# A minibinder against a putative DNA-binding protein from Vibrio

The target is a Vibrio protein annotated as containing a putative DNA-binding domain, and the sequence used here may be just one domain of it.

Target sequence: MQQQFSQSILMQNDEALPQIDATSTAEKQARFAVYRNNVYHSLTEALEEIYPVCRQVVGEDFFRMLAGHFIQRYPPTSPILSEYGAQFAEFSRSIPQLSSLPYFSELAQLEYQLLQLTHAADLPVLSITDIQQHLAECADPTQSVWQLTEPCQFWQTSYAVGLIYQAHQPNSAHMIQDIQWDKSEYLLLTKREHYGVFYSLSADEYHLLQRLQQGVTLEQASQNIAPDHFPELFSTLLQKPIIRAILPQ

Starting binder, 67 residues: GNLTRQEYEIVTFLALAFAFEEYKKSRSEESINFVREAAKQAEIALKEIPDNKELTEMLKEVKELVS

Structure prediction before any mutation:
């Protein structure tokens, strides 16, 4: 009954009506039509909330048309609407009209991941004072192991979706026509002060942090980085609230 | 970007620690030059943060071993 009811709502199929009592068929159909429209409206609003930059890039009317096709293809399987749309990035790759925007799928993936991080648990991070105290207690700070917070995710993109996303934020200094959209980025996604965020990293910073996440020592993580680059790298590391623990070796 | 005082202390301390560890392991001409440059930066920093005991003690150890 629930699957048949879901099909009636999403596929505009009247097969669910027989489970209701012997009231007027026209009245039952009118009530299901109102309910079906409200569900489509709620799902469309959910997608608009998840993908505001994707919506800005393609425009309101086209985005609503995409949402309608997505809802028809991927009916909800959970009442948790913030998780609805997990397949939207993959779905968008099958849409011929989006072939002129090759970055769209990665932009959708970025927006979805940021929302999932916003809903993730808030986890503690070390303050600068905490870090300083831990280092004062190390016999050799180069052998210390720096643990990143659990939400940290590393993503080397194919397109400049970080810049495109930032260009659509309020008070952005970037003009979207100035962005080289086909340039790869090194992104760190995490949670900061209750929101999903990302940082655009240099290649050296990206690989340093990725090695730290693998559990090697600070010295091992710094291999193949020019020593005169260390002060800059350490400063950018400290300015991100992403360290949950420092363990002596 | 501008560093806070605590960030400057940590960055300077880690840079010196790395240079010193590399010197102790390799003793190469390159590592000697590296640790001497890091020691110069630590001396400059200590003019602004003279009460940093950890940096002071590490710099003293570096100067004793690297001379």

The site is mostly helical and draws on two stretches of the target, Ile128 to Trp146 and Leu218 to Gln239. The binder meets it mainly through its first helix. All structures and binding outcomes here come from computation rather than experiment. Each mutant is compared with its parent, the best design up to that point.

## Helix 1 and the surface around target Gln132

In the presence of I10Q, predicted binding is greatly diminished. The binder's Ile10, in helix 1, lies against target Ile131, Gln132 and Leu238, whereas the mutant cannot be placed reliably. An amide is probably a poor substitute in this largely aliphatic patch, so the starting design remains the parent.

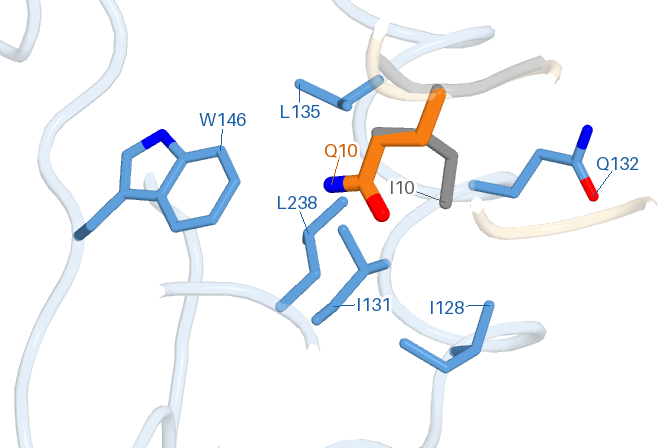
I10Q laid onto the parent's pose, with the old side chain gray, the new one orange and target residues, including Ile131, Gln132 and Leu238, blue. Each close-up shows one of several predicted models, with close polar atoms joined by dashes; the description keeps to bonds found in a majority of the models.

Engineered into the parent, L14I loosens modelled binding. One turn further along, the binder's Leu14 meets target Leu135, Trp146 and Phe234. Isoleucine is just as hydrophobic, so its branch near the backbone may be the difficulty, though the mutant's pose is too uncertain to tell.

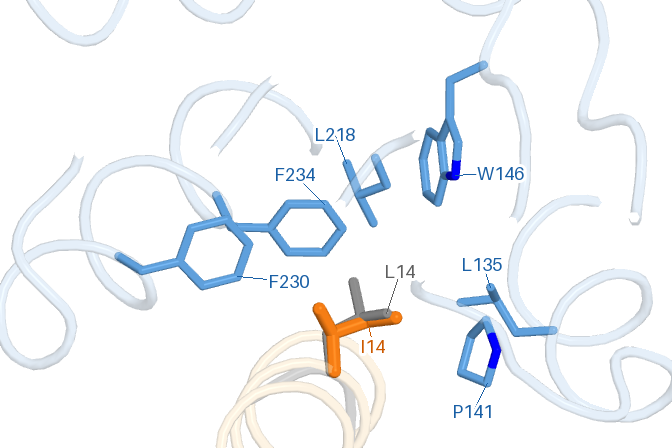
L14I among target Leu135, Trp146 and Phe234.

Next is N52T, and the result is predicted to be a far looser binder. Asn52, in a binder loop, only grazes target Gln132, and the mutant has no dependable pose. So marginal a contact does not explain the loss; perhaps the asparagine supports the loop's conformation.

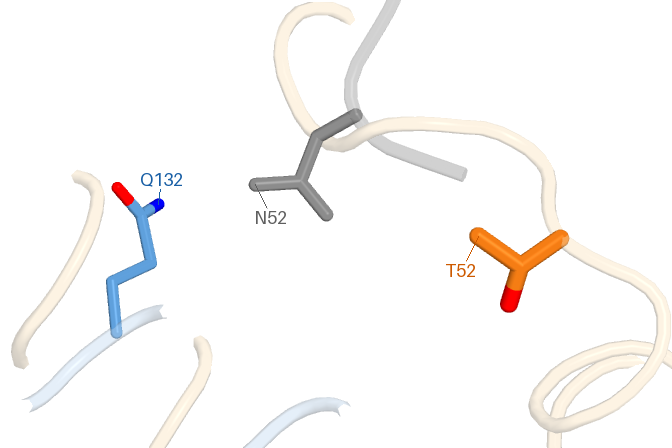
N52T laid onto the parent's pose beside target Gln132.

With Q6E, the computed affinity falls. The binder's Gln6, early in helix 1, rests on target Ile128 and hydrogen-bonds to Thr129 and Gln132. Glutamate keeps the shape but adds a charge and loses the side-chain donor, which could upset those bonds. The mutant's own contacts remain uncertain.

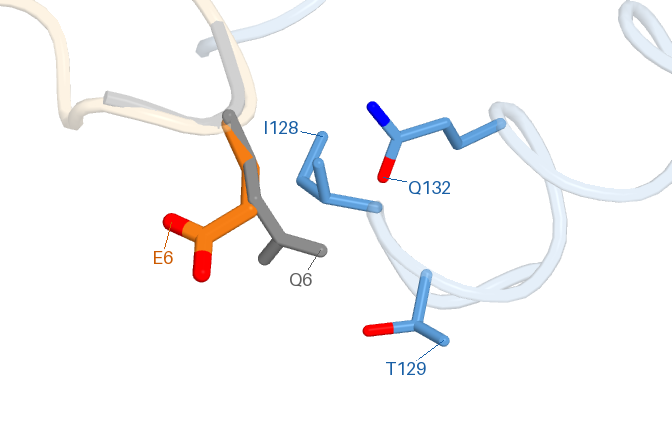
Q6E with target Ile128, Thr129 and Gln132.

## The acidic edge and the middle of the site

Predicted binding appears essentially unaffected by E21D. The binder's Glu21, late in helix 1, touches target Thr142 and lies near the similarly charged Asp140. Aspartate keeps both neighbours and is also close to target Glu219. Shortening the side chain presumably leaves the repulsion unresolved, and the edit is not kept.

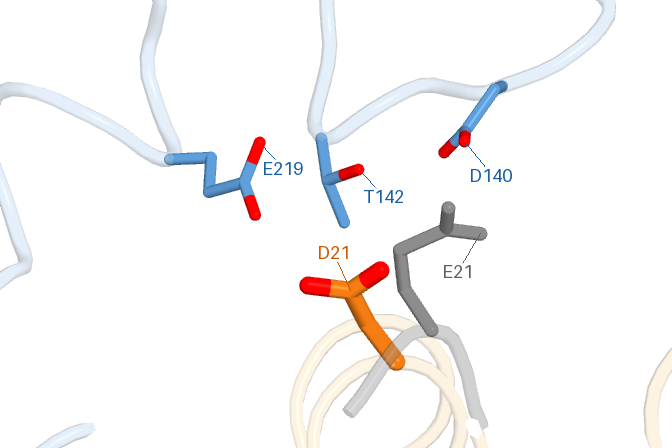
E21D with target Asp140, Thr142 and Glu219.

Introducing I10M loosens modelled binding sharply. No convincing arrangement replaces the isoleucine's packing with target Ile131, Gln132 and Leu238. Since nonpolar methionine fares badly as well as glutamine, binder position 10 seems to need a compact, branched shape in addition to hydrophobicity.

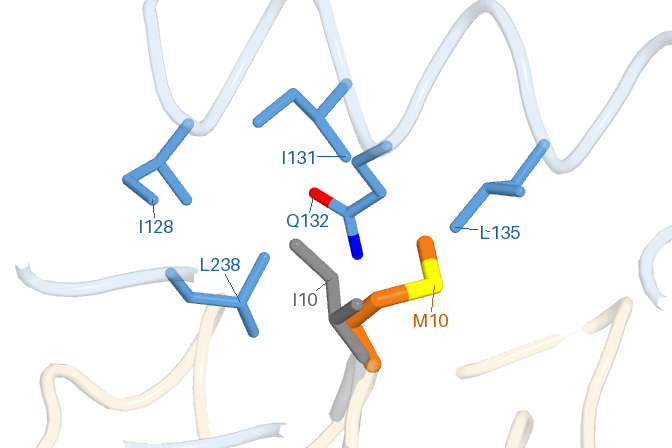
I10M laid onto the parent's pose near target Ile131, Gln132 and Leu238.

The L14K mutant is expected to be a much looser binder than the parent. Its placement is unreliable, but in the parent's pose lysine would bring a charge among target Leu135, Trp146 and Phe234. The likely cost is stripping water from that charge without giving it a partner.

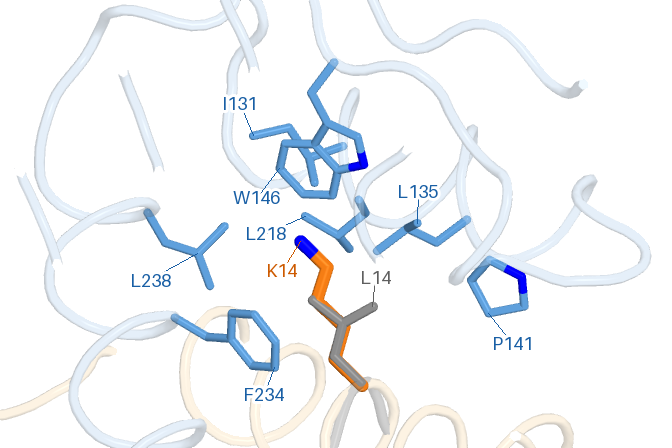
L14K laid onto the parent's pose among target Leu135, Trp146 and Phe234.

With F18L, the predicted affinity rises a great deal, and this mutant becomes the parent. The binder's Phe18, in helix 1, contacts target Thr142, Leu218, Glu219, Ser222, Phe230 and Phe234, and leucine meets the same set. Binder Glu21 even comes near target Glu219, so the contacts do not explain the gain. The smaller side chain may simply let the helix seat more comfortably.

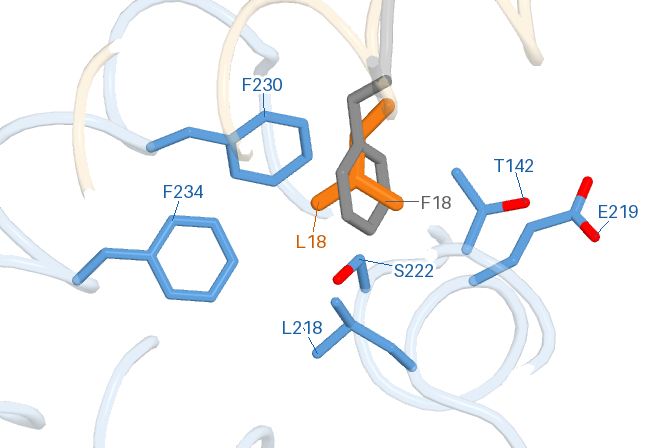
F18L with target Thr142, Leu218, Glu219, Ser222, Phe230 and Phe234.

In the presence of L18N, computed binding is much diminished. Asparagine is close to leucine in size, yet the mutant finds no trustworthy pose. The surface formed by target Leu218, Phe230 and Phe234 probably needs a nonpolar partner, and the binder keeps Leu18.

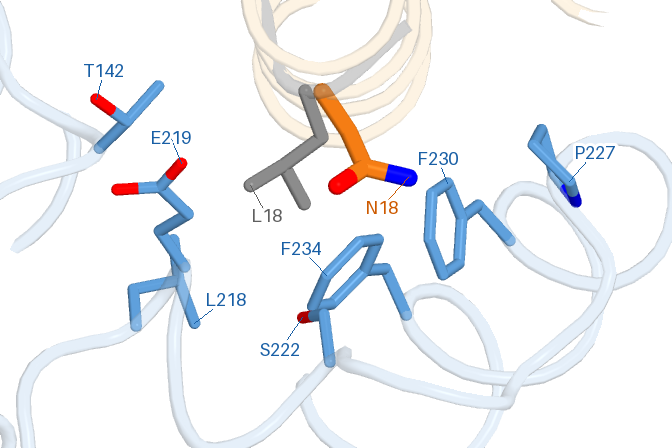
L18N laid onto the parent's pose near target Leu218, Phe230 and Phe234.

## The early turns of helix 1

Engineered into the parent that now carries Leu18, I10Q again loosens predicted binding severely. Isoleucine's contacts with target Ile131, Gln132 and Leu238 once more give way to an uncertain pose. The change at binder position 18 apparently does nothing to make an amide tolerable here.

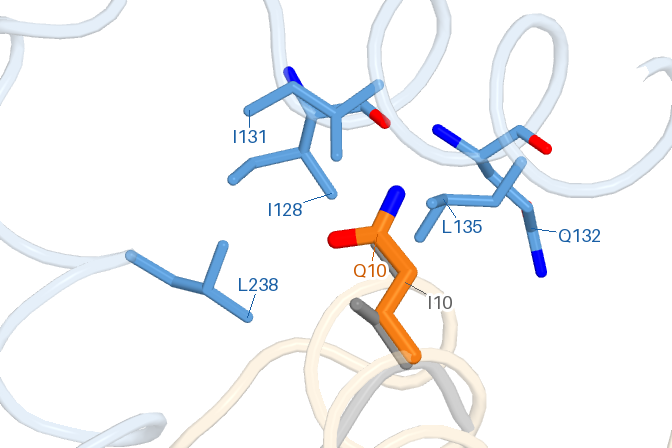
I10Q laid onto the Leu18 parent's pose near target Ile131, Gln132 and Leu238.

Q6M gives what is modelled as a looser binder. Methionine lies against target Ile128, Thr129 and Gln132, but glutamine's hydrogen bonds to Thr129 and Gln132 are gone. Together with Q6E, this suggests that the neutral amide matters more than merely filling the space.

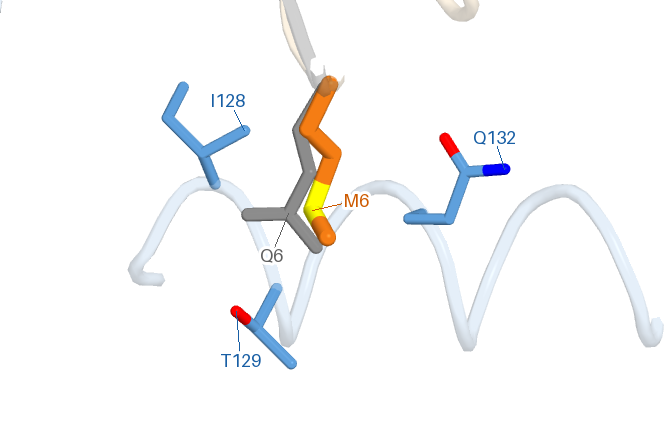
Q6M with target Ile128, Thr129 and Gln132.

## The late turns of helix 1

With E21F, the computed affinity rises, and the edit is carried forward. In the parent, binder Glu21 touches target Glu219 and is also near Asp140, an acid among acids. Phenylalanine packs against target Thr142 and Glu219 with no charge of its own. Relief of repulsion and added packing plausibly outweigh the accompanying loss of the salt bridge between binder Lys25 and target Glu219.

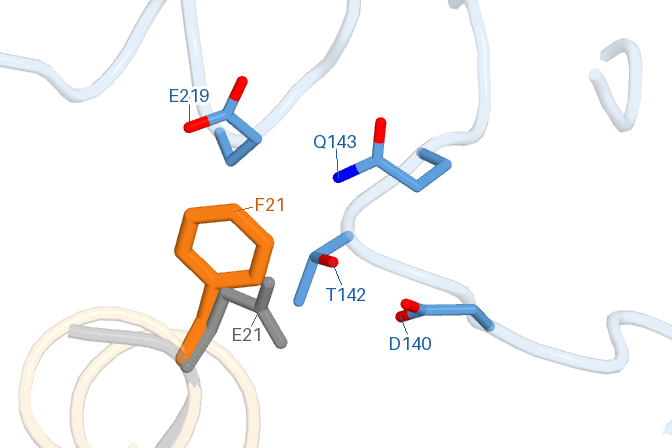
E21F with target Asp140, Thr142, Gln143 and Glu219.

In the presence of E22R, predicted binding is enhanced, giving a new parent. The binder's Glu22 has no lasting contact with the target. Arginine reaches across to hydrogen-bond with the backbone of target Ser222, Gln223 and Ile225, and lies along Gln223 and Pro227. Where a helix runs into a loop, as here, backbone carbonyls are often free to accept bonds from a guanidinium. That probably accounts for the gain, although binder Leu18 loses touch with target Ser222.

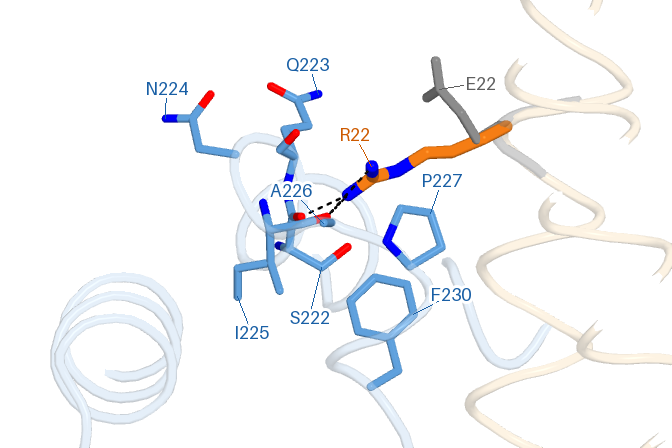
E22R with target Ser222, Gln223, Ile225 and Pro227.

## Around target Phe234

Built into this parent, L14Q greatly loosens modelled binding. Glutamine still touches target Leu135 and Phe234 but loses leucine's contact with Trp146. Binder Gln6, Val11 and Ala15 also lose packing against target Thr129, Phe234 and Pro231, respectively, while binder Phe21 picks up target Gln143. A polar group in this hydrophobic centre seems to disturb the fit along much of the helix.

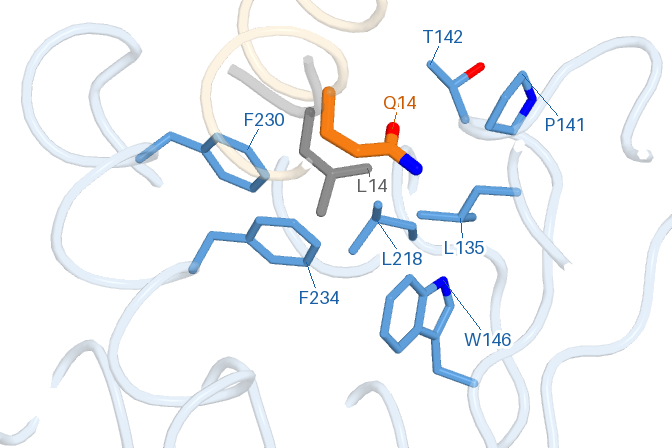
L14Q among target Leu135, Trp146 and Phe234.

The reversion L18F yields a looser binder in the prediction. The ring keeps leucine's neighbours and regains target Ser222. Elsewhere, binder Ala17, Phe21 and Arg22 gain contacts with target Pro141, Asp140 and Phe230, respectively, while binder Gln6, Ala15 and Phe21 lose packing with target Thr129, Pro231 and Glu219. This reshuffling fits the idea that the larger ring shifts the helix, and leucine stays.

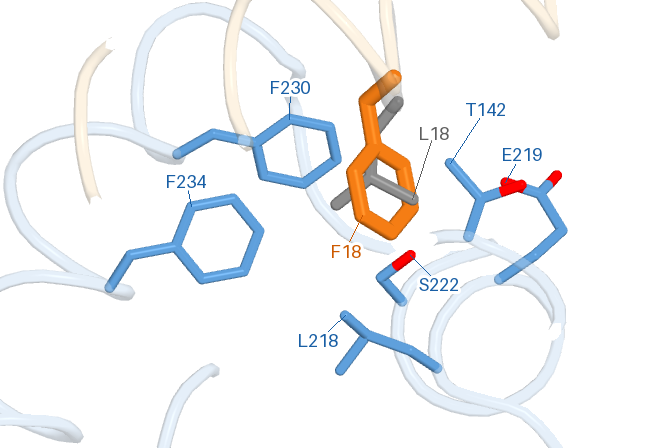
L18F with target Leu218, Ser222, Phe230 and Phe234.

## The helix 2 flank

With F34W, the expected affinity stays about where it was. The binder's Phe34, in helix 2, rests on target Pro227 and Asp228, and tryptophan does the same. The larger ring finds no new partner, and the parent is retained.

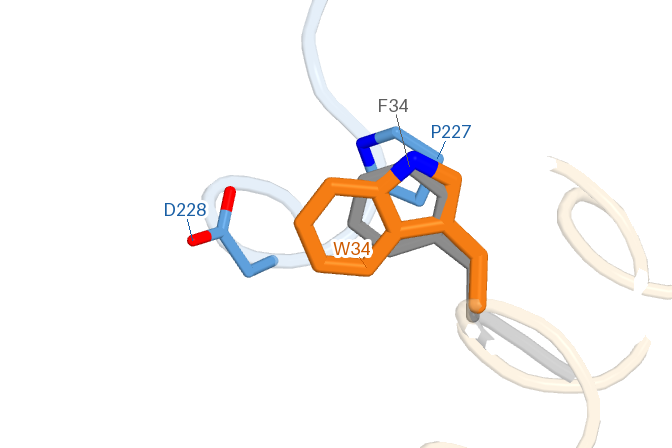
F34W with target Pro227 and Asp228.

## The interface as a whole

The best design carries F18L, E21F and E22R, and is predicted to bind far better than the starting binder, with a confidently modelled interface.

Final sequence: GNLTRQEYEIVTFLALALAFFRYKKSRSEESINFVREAAKQAEIALKEIPDNKELTEMLKEVKELVS

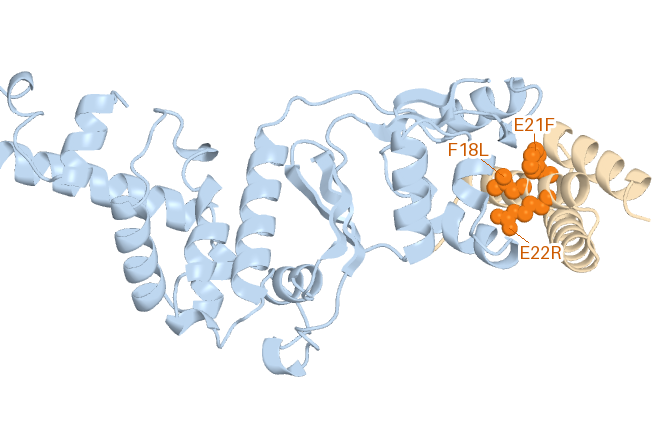
The final complex, with the target pale blue, the binder pale orange and the side chains changed by F18L, E21F and E22R as orange spheres.

The predictions favor a binder helix that presents a closely fitted aliphatic stripe. Ile10 faces target Leu238, Leu14 meets target Leu135, Trp146 and Phe234, and Leu18 sits against target Leu218, Phe230 and Phe234. Polar replacements at all three positions are heavily penalized. Shape counts too, since methionine at 10, isoleucine at 14 and phenylalanine at 18 all fall short.

At the ends of that stripe, they favor binder Gln6 for hydrogen bonds to target Thr129 and Gln132, phenylalanine over an acid at 21 beside target Asp140 and Glu219, and arginine at 22 to reach the target backbone around Gln223. Either phenylalanine or tryptophan serves at binder position 34. They argue against glutamate or methionine at 6, and against threonine in place of the binder's Asn52, however little that loop residue touches the target.